# Side-chain changes in a minibinder for a Klebsiella cold shock domain protein

The target is a cold shock domain-containing protein from Klebsiella pneumoniae.

Target sequence: MKGTVKWFSQEKGYGFITAEGNQDYFFGVRDVIGAVLPATGSQVTFTPATGPKGPKAIEITILSQPEHTAPDNKIKCPHCARQIIPRLVTYKGESEKSLCPFCGGTIKDFTGTSI

Starting minibinder: SYFYYYYNYLKDNLKMFEELAETFMAEGDANALRALLAGADELEEELKNAAKQFGGSKKLKKMIKKIKKLIKKVMKFLKKL

All structures and binding effects described here were computed, and none has been tested by experiment.

## Binder helix 2, facing target F16 and the K53 loop

The L36V mutant was predicted to be severely damaging. L36, in binder helix 2, had rested against target F16, but with valine the complex could not be modeled reliably. The shorter side chain may have failed to reach the aromatic ring.

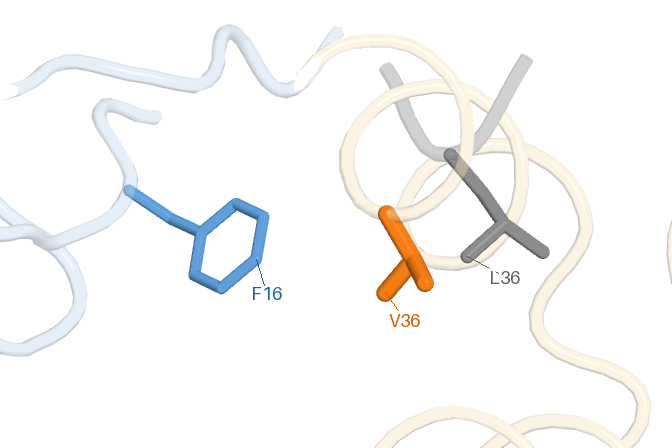
L36V near target F16, with the old side chain in gray, the new one in orange and target residues in blue. Each close-up shows one of several predicted models, with close polar atoms joined by dashes; a bond that most other predictions lack is treated as absent in the text.

A38L, further along that helix, was also predicted to be highly damaging and left the binder's placement uncertain. Alanine had sat against target G54. Because glycine has no side chain, a helix can approach it closely, probably leaving little room for leucine.

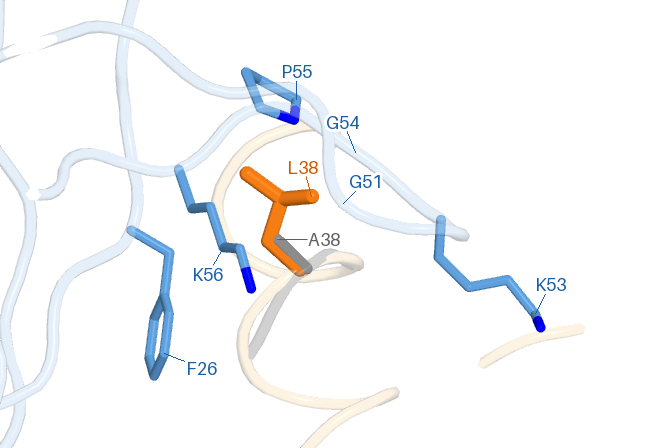
A38L, laid onto the earlier pose, near target F26, K53, G54 and P55.

For D41Q, the prediction was again very damaging, with no dependable binding arrangement. Binder D41 had packed against target K53 and formed a salt bridge with it. Glutamine is longer and neutral, and either difference could have disturbed that pairing.

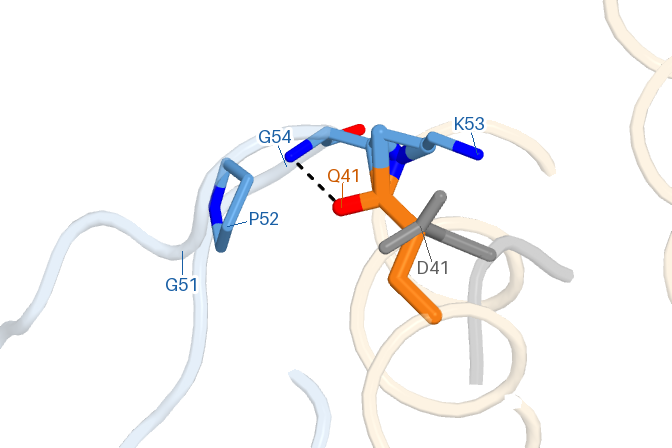
D41Q near target G51, P52, K53 and G54.

## The target's aromatic strands and nearby lysines

M16Q, in binder helix 1, was predicted to be advantageous and became the best design so far. Glutamine kept methionine's contacts with target W7 and K12, while binder F24 gained one with target K6. A similarly long but polar side chain may have suited the spot beside a lysine, although no new hydrogen bond supported this idea.

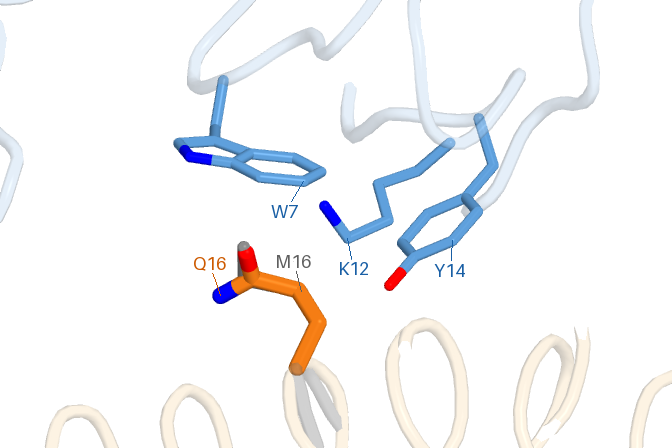
M16Q near target W7, K12 and Y14, with the old binder laid onto the new pose.

Added to the Q16 design, D41I was predicted to be strongly damaging. The salt bridge from helix 2 to target K53 was no longer possible, and no convincing complex emerged. Together with D41Q, this suggested a preference for a short, acidic side chain.

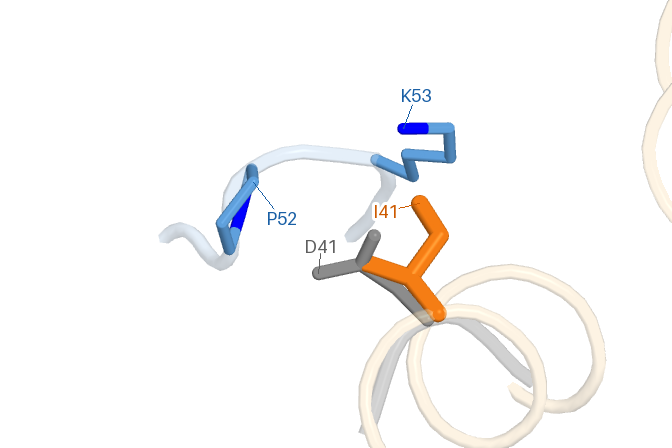
D41I, laid onto the earlier pose, near target P52 and K53.

The F24W change in helix 1 was predicted to be advantageous, and it joined Q16 in the best design so far. Tryptophan lay against target K6 and F16, as phenylalanine had, and binder N13 gained contact with target Y14. The broader ring plausibly covered the lysine's hydrocarbon stem and the neighboring aromatic ring more fully.

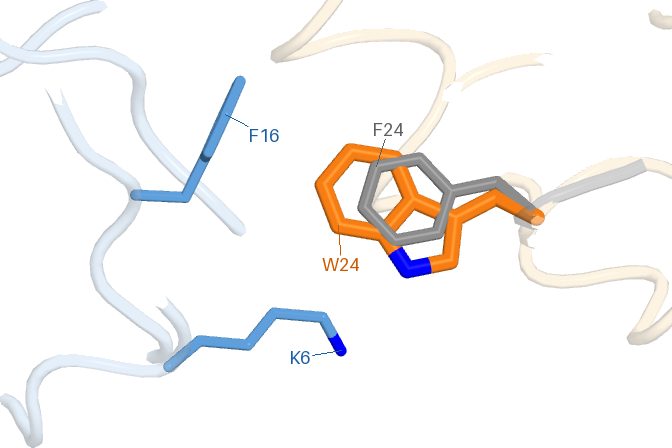
F24W near target K6 and F16, with the old binder laid onto the new pose.

L20D was predicted to be severely damaging. Leucine, in helix 1, had touched both target W7 and F16. Aspartate still reached W7 and even hydrogen-bonded to it, but lost F16. The new bond probably could not repay the cost of placing a charge against a nonpolar surface.

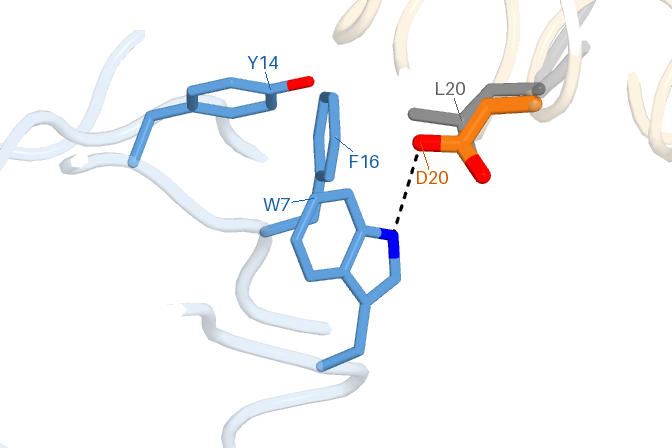
L20D near target W7, Y14 and F16.

With Q16F, the predicted effect was damaging. Phenylalanine retained the contacts with target W7 and K12 and added Y14. However, binder L20 lost W7 and binder L36 lost target F16, suggesting that the ring gained its contact at the expense of packing elsewhere.

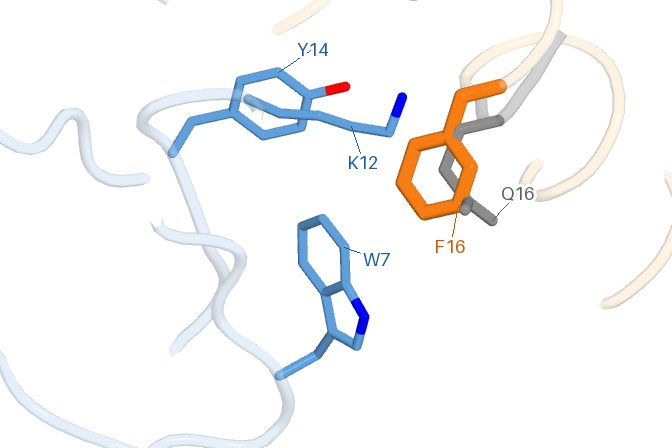
Q16F near target W7, K12 and Y14.

L20N was predicted to be highly damaging, and the model could not settle on where the binder sat. Asparagine is uncharged, so charge alone was unlikely to explain the aspartate result. Target W7 and F16 appeared to need a hydrophobic partner here.

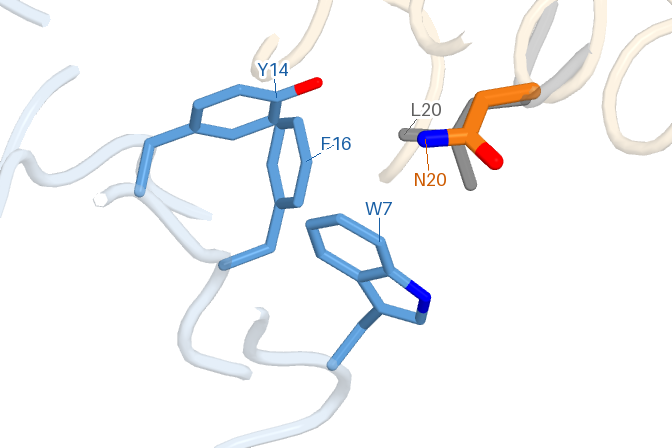
L20N, laid onto the earlier pose, near target W7, Y14 and F16.

## The K53 loop and the edges of the interface

I71M, in binder helix 3, was predicted to be tolerated but offered no gain, so isoleucine stayed. Methionine gave up isoleucine's steady contact with target K53, and binder D41 lost both its packing against target P52 and its salt bridge to K53. The contacts did not explain this mild outcome, which cautioned against attributing D41's importance solely to the salt bridge.

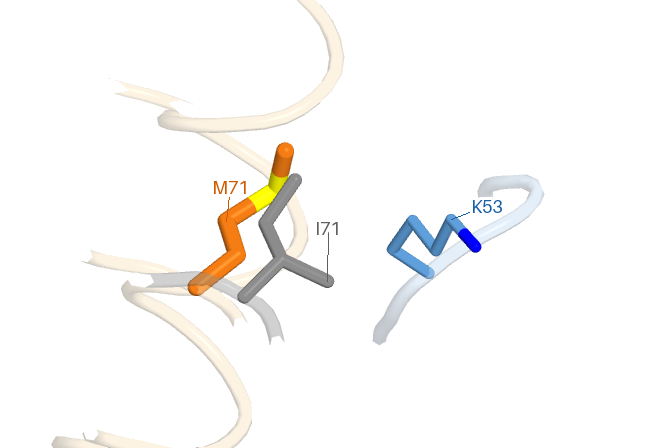
I71M near target K53.

The E46D mutant was predicted to be tolerated, without improving on the best design so far, and was not kept. Neither side chain at this helix 2 position touched the target consistently, so shortening it while preserving the charge probably altered little.

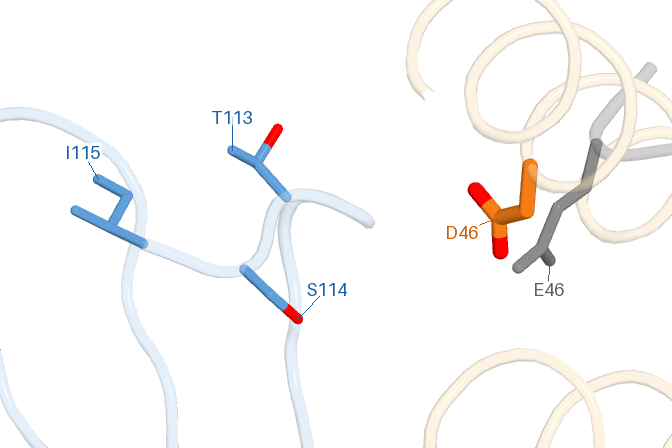
E46D near target T113, S114 and I115.

A38I was predicted to be very damaging. Isoleucine kept the contacts that alanine now made with target F26 and G54, and added K53. Yet binder L37 and I71 both lost K53, and binder D41 lost target P52. As with leucine, extra bulk seemed incompatible with a close fit against this loop.

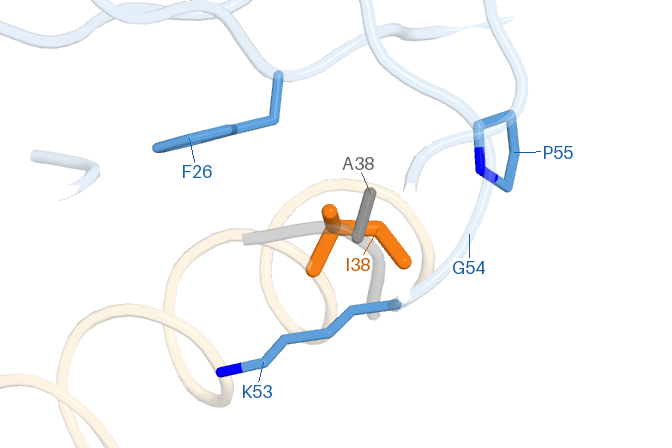
A38I near target F26, K53, G54 and P55.

In helix 1, D12E was predicted to be tolerated, with no benefit, and was set aside. Both acidic side chains only grazed target K12. The added length did not turn nearby opposite charges into a steady interaction.

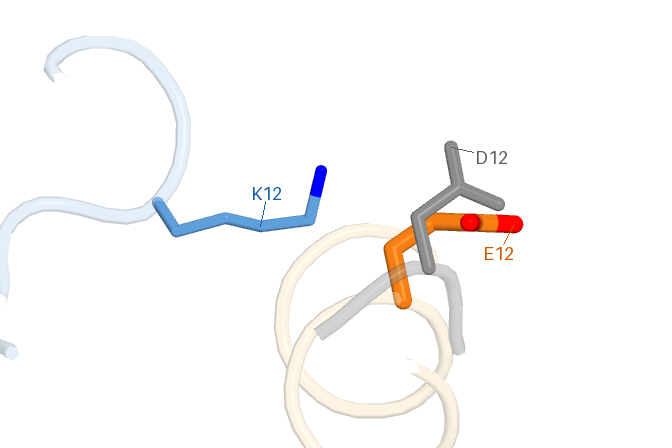
D12E near target K12.

## The target's C-terminal tail

N49R, in helix 2, was predicted to be advantageous and was carried forward with Q16 and W24. Asparagine had made no lasting target contact, whereas arginine hydrogen-bonded to the backbone of target G112. Its long reach likely helped secure the tail, outweighing the loss of packing between binder N13 and target Y14.

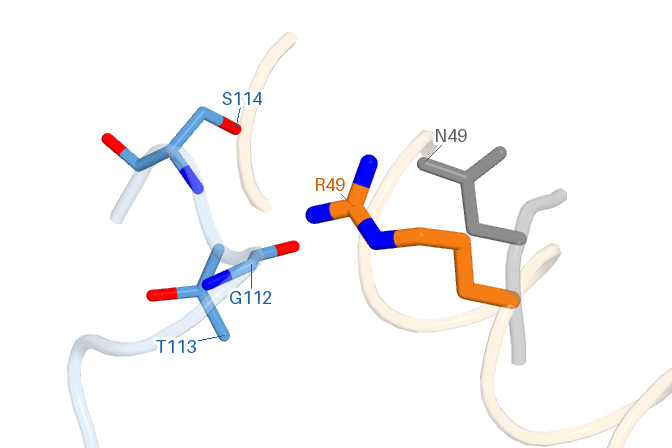
N49R near target G112, T113 and S114.

In this new background, E46G was predicted to be strongly damaging. Binder E46 now lay against target T113 and I115. Glycine removed that packing, and binder Y9 lost a hydrogen bond to target K108. Glycine also tends to destabilize helices, which may have contributed. Aspartate had been tolerated here, but before the position had engaged the tail.

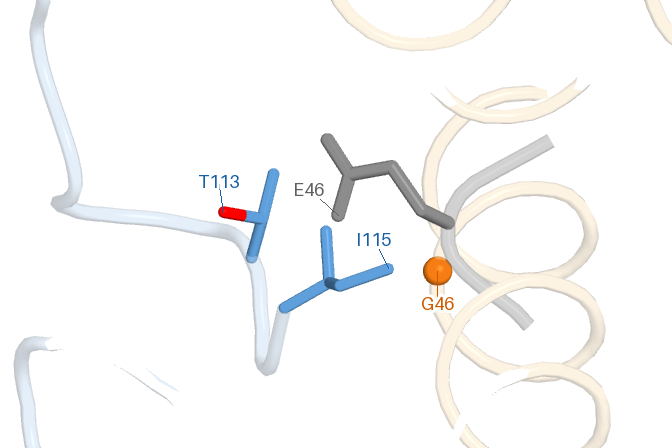
E46G near target T113 and I115.

## Binder helix 1 beside target W7

The prediction for L20F was that it would be tolerated, and with no net gain, leucine was retained. Phenylalanine preserved packing against target W7 and F16, consistent with a hydrophobic preference. Elsewhere, gains and losses apparently balanced: binder Y5 and R34 picked up target I107 and P55, respectively, while binder F17 and L36 lost target F26 and F16.

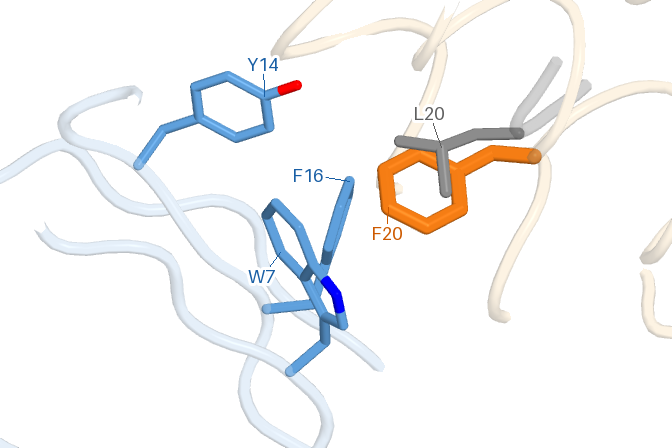
L20F near target W7, Y14 and F16.

Q16V was predicted to be damaging. Like phenylalanine, valine touched target Y14 as well as W7 and K12, while binder Y9 lost its hydrogen bond to target K108. Glutamine had outperformed methionine, phenylalanine and valine, suggesting that a flexible, polar side chain fitted this position best.

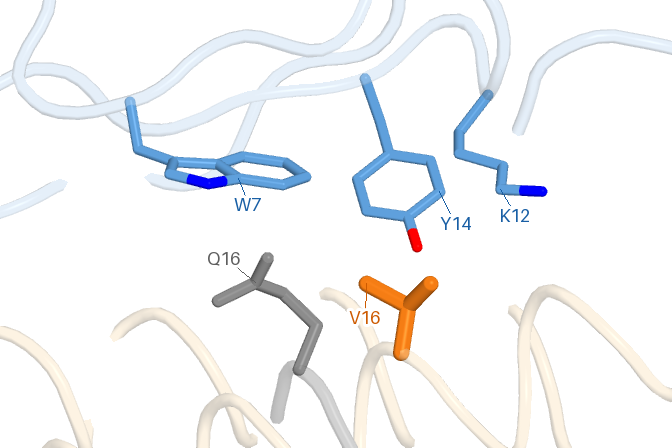
Q16V near target W7, K12 and Y14.

## What the target wants from a binder

The best design overall carried M16Q+F24W+N49R. It had a confidently modeled interface and was predicted to bind far better than the starting minibinder.

Final sequence: SYFYYYYNYLKDNLKQFEELAETWMAEGDANALRALLAGADELEEELKRAAKQFGGSKKLKKMIKKIKKLIKKVMKFLKKL

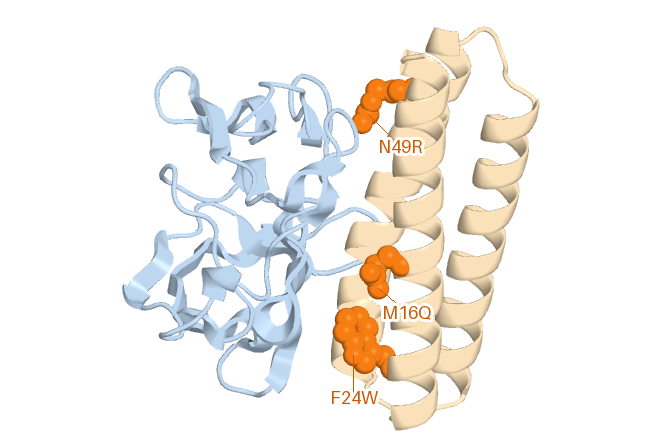
The final complex, with the target in pale blue, the binder in pale orange and the side chains that differ from the start as orange spheres.

The predictions favored hydrophobic cover for the target's aromatic strands: leucine or phenylalanine at binder position 20, tryptophan at 24 and leucine at 36. Binder F17, never varied, also covered target Y14, F26 and I115. Beside target W7 and K12, glutamine was preferred at position 16.

At the target's K53 loop, the models favored a small alanine at binder position 38 and aspartate at 41. At the tail, they favored a long hydrogen-bond donor, arginine, at 49, with glutamate at 46 supplying packing. Binder positions 12 and 71 accepted conservative changes.

The predictions argued against short polar residues at binder position 20, valine at 36, bulk at 38, neutral replacements at 41, glycine at 46 and hydrophobic residues at 16. They also argued against judging a side chain by its own new contacts, which sometimes came with losses elsewhere in the interface.